The starting design is an 85-residue minibinder that lays its second and third helices against an archaeal glutamine amidotransferase type-2 domain-containing protein. All structures and binding effects here are computed rather than measured, and may be mistaken.

Target sequence: MCGIIGVFNRKNHKELVEKGLEIIKYRGLDGKKVYSNINYSIGHLLHSIVGFVEQPIKNRFVANCEIYNWEELNRKYNLKAKNDAELLFYFVDKGLDLDELDGSYAFALIKDDKVILARDILGIKPLWYTNKDGFMFASEKKVFKEMIELNPRKIVV

Starting design: SHKEAVEYLEKKLKNGEVKDEYVILSIMGFIGHAEDLAKAKERYEDLKKNDPNFNEKAREKLERNLRRQDDELEAFLEKVVKLLQ

Folding the sequences together gives this model.
């Protein structure tokens, strides 16, 4: 299992992401990476090593995922992915049908000035969010105050 | 049973029986994963009962994914047990 965190529209977004990654570091002991710009920070904790693609991907995507049919979908849509996380990014970024995915996931995609959050239908991978003071997401409720669990059958935009 | 393993490992942490930070964090990771999977199994049972569009193909896929998660959790438990030795 891995961990994801993001903070938007807050002055201290980088500090909050870094502190949040420390709080949930048990979700990924194999690595930690953060991307920051003026408007937001997103971070990823690595638990396993499959492939060589680091997250965040393209500075705008983080996921906790296991996509078992990623190689089939990679060929079907000619996506040139190197692992299942990169496949998921290309798949979602192109707007392909999530029902084709065989696996579990929780992801955040930044696209067109929006943040898209989604989970697999069973919610195997956890995801929480809040908009009470800027916009924030995390793999676990305890990272930030007043977090709401993302319903696996909904997408937050 | 993963529930029994969680209870055992939670007791070890609460009693201060584990000192190594890497082992503590590994136990916390296992417990978190087990809890996430338990919630997913509850959602699956609810989906199976209550979604009129639930069908044989969807059932097979979701049950396979839950079995994959059970196997991963068992492998994780084996790693944690070795760290305690």
């Amino acid at each position: 299992m891995c961990g994801i965190i993001g903070v938007f529209n807050r002055k201290n977004h980088k500090e909050l992401v870094e502190k949040g990654l420390e709080i949930i570091k048990y979700r990924g002991l194999d690595g930690k990476k953060v991307y920051s710009n003026i408007n937001y920070s997103i971070g990823h904790l690595l638990h396993s090593i499959v492939g060589f693609v680091e997250q965040p991907i393209k500075n705008r995507f983080v996921a906790n995922c296991e996509i078992y049919n990623w190689e089939e979908l990679n060929r079907k849509y000619n996506l040139k992915a190197k692992n299942d996380a990169e496949l998921l990014f290309y798949f979602v970024d192109k707007g392909l049908d999530l029902d084709e995915l065989d696996g579990s996931y929780a992801f955040a995609l930044i696209k067109d000035d929006k943040v898209i959050l989604a989970r697999d239908i069973l919610g195997i991978k956890p995801l929480w969010y809040t908009n009470k003071d800027g916009f924030m997401f995390a793999s676990e409720k305890k990272v930030f105050k007043e977090m709401i669990e993302l319903n696996p059958r909904k997408i937050v935009v | 049973s993963h529930k029994e393993a969680v209870e055992y490992l939670e007791k070890k942490l609460k009693n201060g029986e584990v000192k190594d930070e890497y082992v503590i964090l590994s136990i916390m990771g296992f417990i978190g994963h087990a809890e996430d999977l338990a919630k997913a199994k509850e959602r699956y049972e609810d989906l199976k009962k209550n979604d009129p569009n639930f069908n044989e193909k969807a059932r097979e896929k979701l049950e396979r994914n839950l079995r994959r998660q059970d196997d991963e959790l068992e492998a994780f438990l084996e790693k944690v047990v070795k760290l305690l030795q």

On helix 2, the binder's L25 rests against target K25, Y26 and L29, while its D36 and R43 pair with target R27 and E149. On helix 3, the binder's R64, N65 and R68 gather around target D102. Both helices cover a hydrophobic target loop bearing I121, L122 and I124. Below, residues belong to the binder unless identified as the target's.

The first mutant is G29Y/D46V/K61W. G29 grazes target M1 and Y26, D46 pairs with target R153, and K61 hydrogen-bonds to the backbone of target D99 and L101. It is predicted to bind more weakly than the start. Y29 and V46 find no lasting partner, W61 lies against the hydrophobic loop, and the binder sits differently, perhaps to accommodate the large rings.

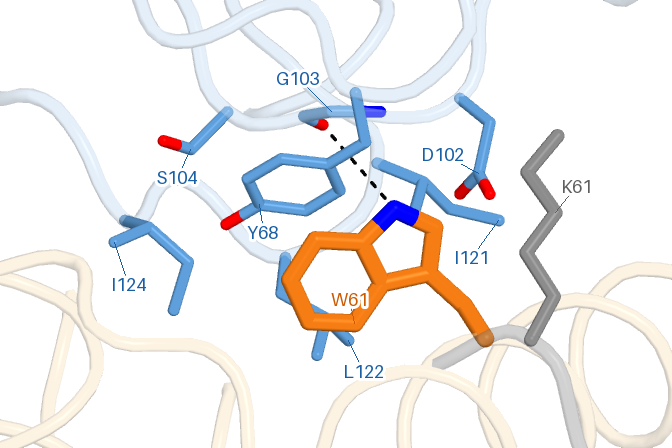
K61W is shown near target D102, G103 and L122, with the old side chain gray, the new one orange and target residues blue. Here and below, any dashes link polar atoms that lie close in one sampled model; the text counts only contacts that most of the models share.

L25E/L62I/R64Y alters the leucine beside target Y26, another on target I121 and L122, and an arginine paired with target D102. The modelled interface deteriorates. E25 and I62 keep the same neighbours, but Y64 turns to target Y68, and target D102 loses its bonds to positions 64, 65 and 68. Dismantling that polar network probably contributes.

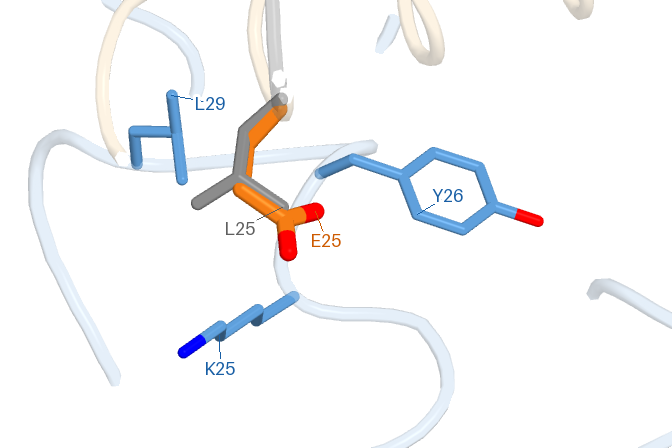
L25E is shown with target K25, Y26 and L29.

In E21I/L66F/Q69E, the original E21 forms a salt bridge with target K25, L66 touches target L122, and Q69 hydrogen-bonds to target E66. The result is a large predicted loss. I21 gives up the bridge, while F66 retains its contact. E69 bonds to target Y68 and S104, but repulsion from the nearby target E66 may outweigh this.

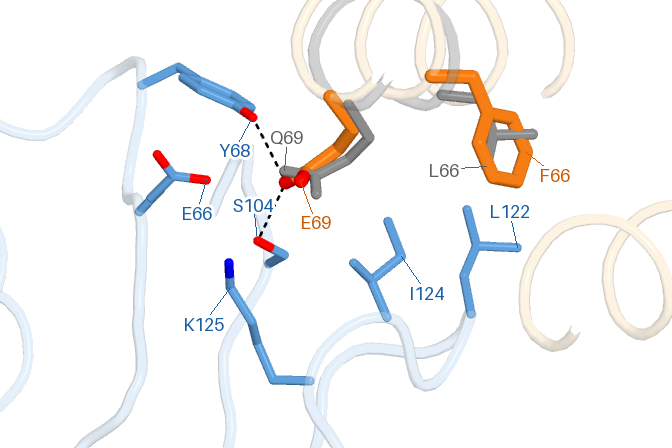
Q69E and L66F appear among target E66, Y68, S104 and L122.

D36E/L62S/Q69A lengthens the acid paired with target R27 and shortens two residues that touch the hydrophobic loop. Predicted binding is about the same, so the start remains the running best. E36 keeps the salt bridge but approaches the like-charged target E140, S62 still meets target L122, and F54 gains contact with target I121. A69 cannot bond to target E66, suggesting that this bond is dispensable or compensated for.

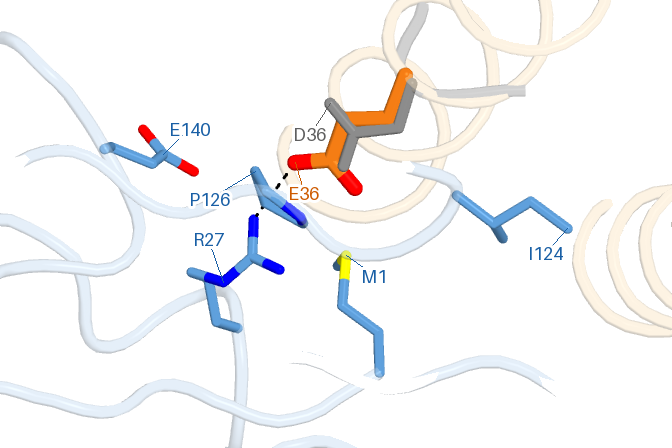
D36E is drawn beside target R27, P126 and E140.

E21Q/L25I/Q69D revisits the partners of target K25, Y26 and E66. This mutant is predicted to bind far worse. It has no reliable placement, so new contacts cannot be read. Once again, though, the charge at 21 is removed and an acid enters at 69, making electrostatics a plausible cause.

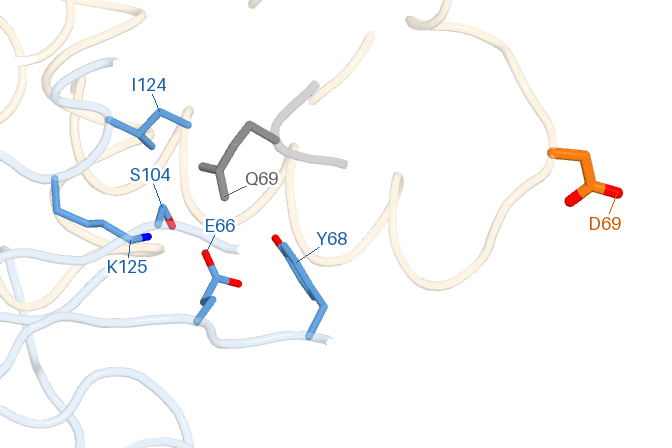
Q69D is laid onto the earlier design's pose near target E66, Y68 and I124.

Next is K39L/A40E/D46S. K39 brushes target W128 and E149, A40 sits on target L122 and I124, and D46 bridges to target R153. The changes are predicted to weaken binding greatly. S46 loses the bridge, E40 meets target G123 and I124, and R43 loses its bond to the backbone of target L122. Pressing a carboxylate against a hydrophobic loop is likely costly.

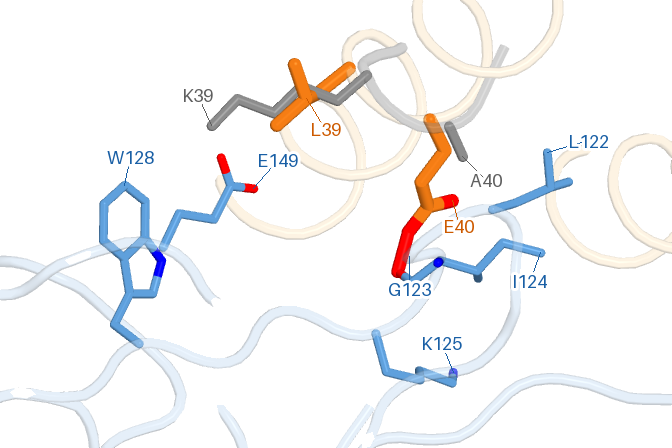
A40E and K39L are shown with target L122, I124, W128 and E149.

L25V/M28D/G29M changes three residues around target Y26, which L25 and M28 lean on and G29 only skims. Weaker binding is predicted. M29 reaches target L29 and H47, but V25 keeps only target Y26, D28 disengages, and D36 loses its bridge to target R27. Thinner hydrophobic cover around the tyrosine may be responsible.

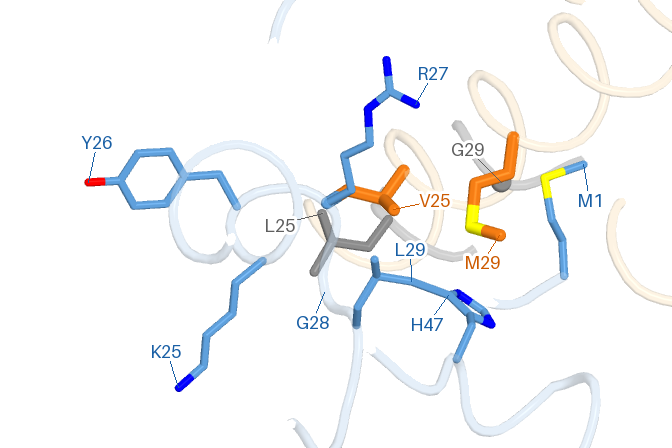
L25V and G29M appear near target Y26, L29 and H47.

E21Y/R43A/R64E replaces the salt-bridge partners of target K25, E149 and D102; R43 also bonds to the backbone of target L122 and G123. The predicted loss is large, and no dependable arrangement of the complex emerges. Removing charge pairs across the site probably leaves too little to orient the binder, though no single change can be blamed.

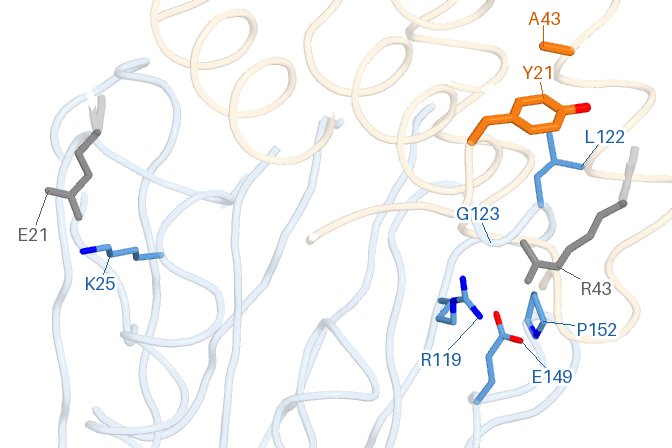
R43A and E21Y are overlaid on the earlier design's pose with target K25, L122, G123 and E149.

L25K/R43T/L66E changes the same R43, along with the leucines against target Y26 and L122. The mutant is predicted to bind much more weakly. Its position is too uncertain to assign contacts. The likely trouble is charge introduced at two hydrophobic patches, together with a threonine too short to do the arginine's work.

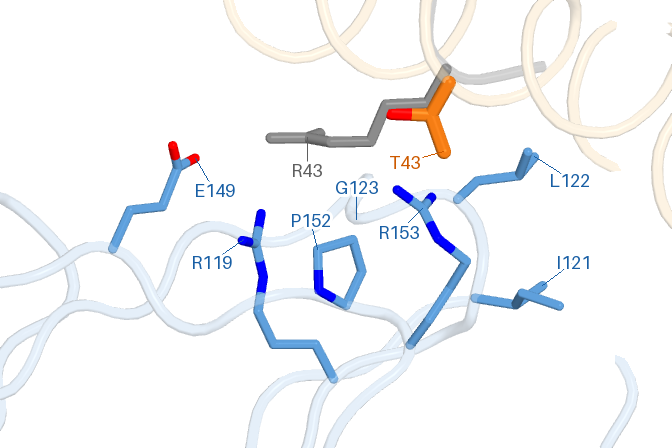
R43T is shown among target R119, L122, E149 and P152.

With L25I/K39P/Q69M, the affected contacts are L25 on target Y26 and its neighbours, K39 lightly on target E149, and Q69 on target E66 and I124. The modelled interface deteriorates. I25 keeps its partners, M69 retains only target I124, and P39 touches nothing steadily. Contacts are also gained elsewhere, so they explain little; proline at 39 might strain the helix.

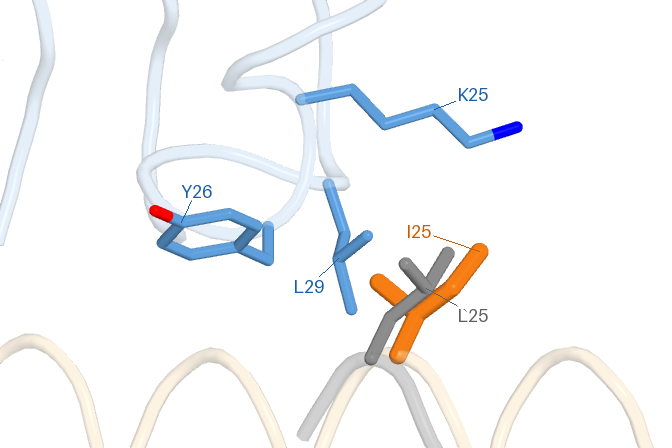
L25I is drawn against target K25, Y26 and L29.

G29A/K39R/L62I alters glancing contacts with target Y26 and E149, and the leucine on target I121 and L122. It is predicted to bind worse. A29 now rests on target Y26 and R39 pairs with target E149, while I62 loses target I121. These contacts do not settle the cause, although both mutants with I62 lose, hinting that its branched shape fits poorly.

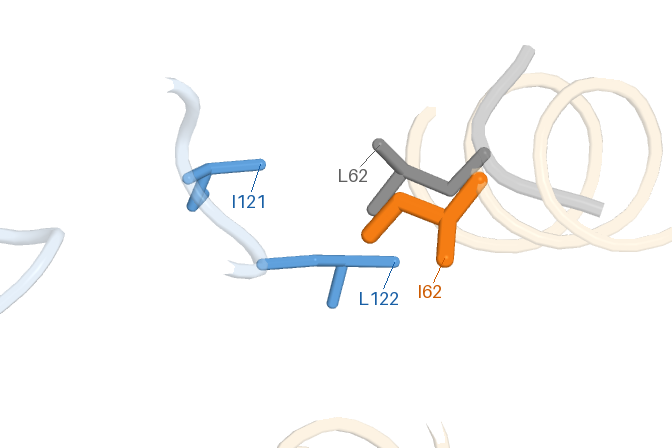
L62I appears beside target I121 and L122.

A40P/K61E/L62M replaces two residues on the hydrophobic loop and the lysine bonded to the backbone of target D99 and L101. This mutant is predicted to bind more tightly and becomes the running best, carrying all three changes forward. P40 spans target L122, G123 and I124, M62 keeps the leucine's partners, and D51 gains a bridge to target R153. Proline's compact ring may fit the loop well enough to offset placing E61 near the like-charged target D102, but its effect is not isolated.

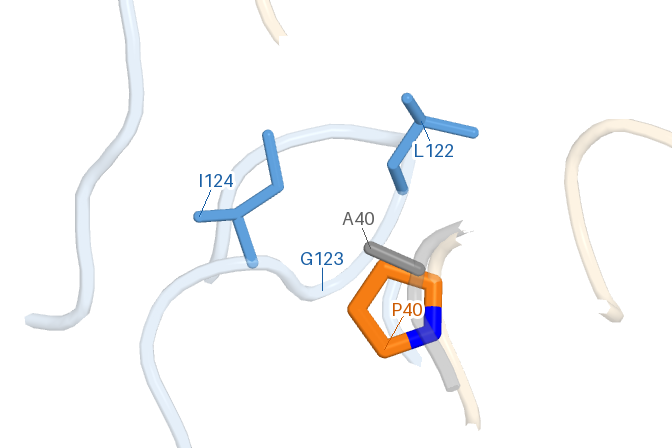
A40P is shown against target L122, G123 and I124.

On this background comes E21F/E72I/F76I. E21 pairs with target K25, E72 bonds to target Y68 close to target E66, and F76 touches target H47. A predicted loss follows. I72 and I76 reach target V50 and I49 respectively, but F21 has no stable partner, and the bridges from D51 and R68 disappear. The new hydrophobic contacts apparently fail to repay the lost charge pairs.

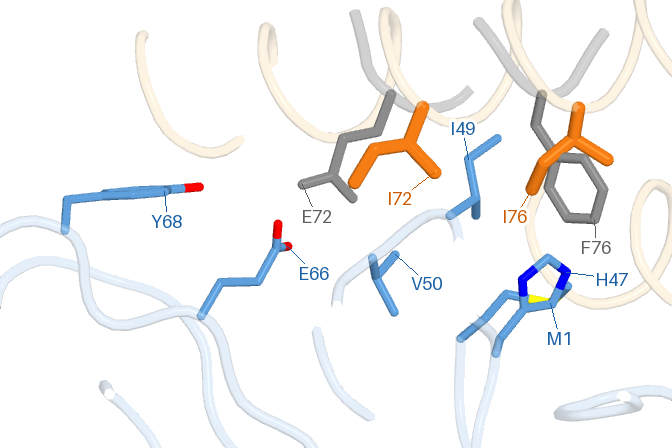
E72I and F76I are drawn with target H47, I49, V50, E66 and Y68.

G29L/K39R/R64G changes the glycine skimming target Y26 and residues paired with target E149 and D102. Binding is predicted to weaken sharply. L29 meets target M1, Y26 and R27, and R39 keeps its bridge, but target D102 loses both arginine partners. That loss, perhaps with glycine loosening helix 3 or leucine crowding position 29, could explain the result.

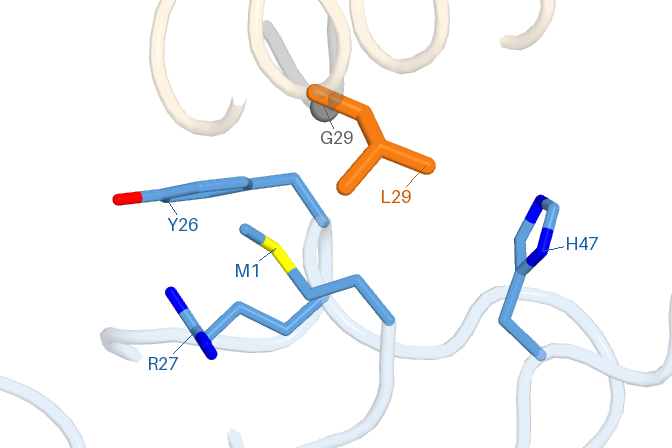
G29L appears among target M1, Y26, R27 and H47.

In G32A/M62S/F76S, the original G32 has no lasting contact, M62 lies on target I121 and L122, and F76 touches target H47. The modelled interface improves, and all three changes are kept. A32 reaches target Y26, S62 retains target L122, and S76 leaves the interface. Y44, L47 and F54 gain contacts with the hydrophobic loop, although R68 and E72 lose polar bonds. Alanine may fill a gap and steady the helix, while the small serine may let its neighbours close in.

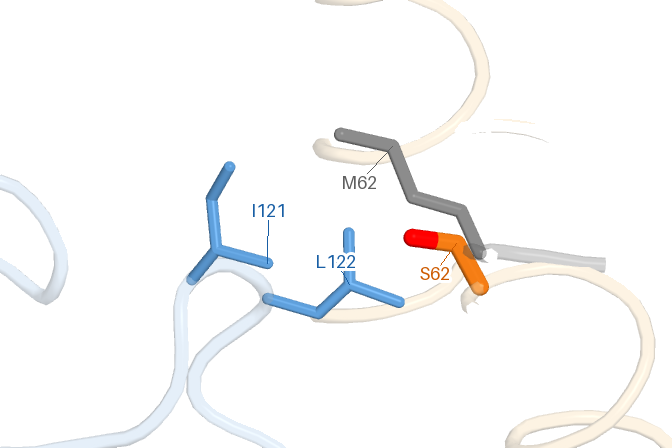
M62S is shown beside target I121 and L122.

The best design overall is therefore G32A/A40P/K61E/L62S/F76S relative to the start, and it is predicted to bind far better than that design.

Final sequence: SHKEAVEYLEKKLKNGEVKDEYVILSIMGFIAHAEDLAKPKERYEDLKKNDPNFNEKAREESERNLRRQDDELEASLEKVVKLLQ

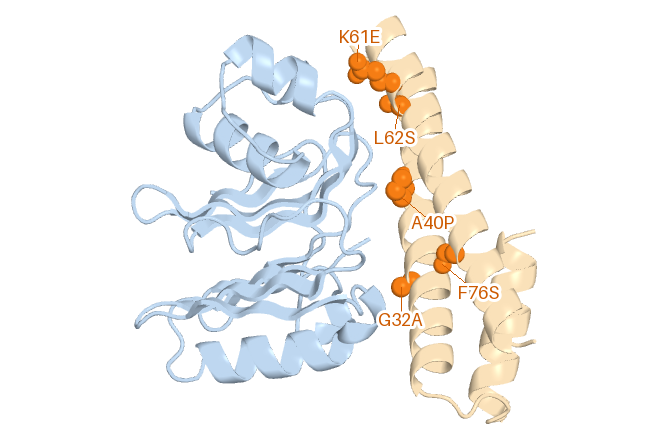
The final complex shows the target in pale blue and the binder in pale orange, with side chains that differ from the start as orange spheres.

Because every mutant combines changes, the lessons for single positions are inferences. The predictions favor hydrophobic cover on two patches: P40, Y44, L47, F54 and L66 over target I121, L122 and I124, and L25, M28 and a small A32 around target Y26. Serine suffices at 62, and position 76 needs no aromatic ring. Around these patches they favor complementary charges, with acids at 21, 36 and 51 facing target K25, R27 and R153, and arginines at 43 and 64 facing target E149 and D102. They argue against removing the charge pairs at 21, 43 and 64, putting charges at 25, 28, 40 or 66, enlarging G29, using isoleucine at 62, or placing an acid at 69 beside target E66.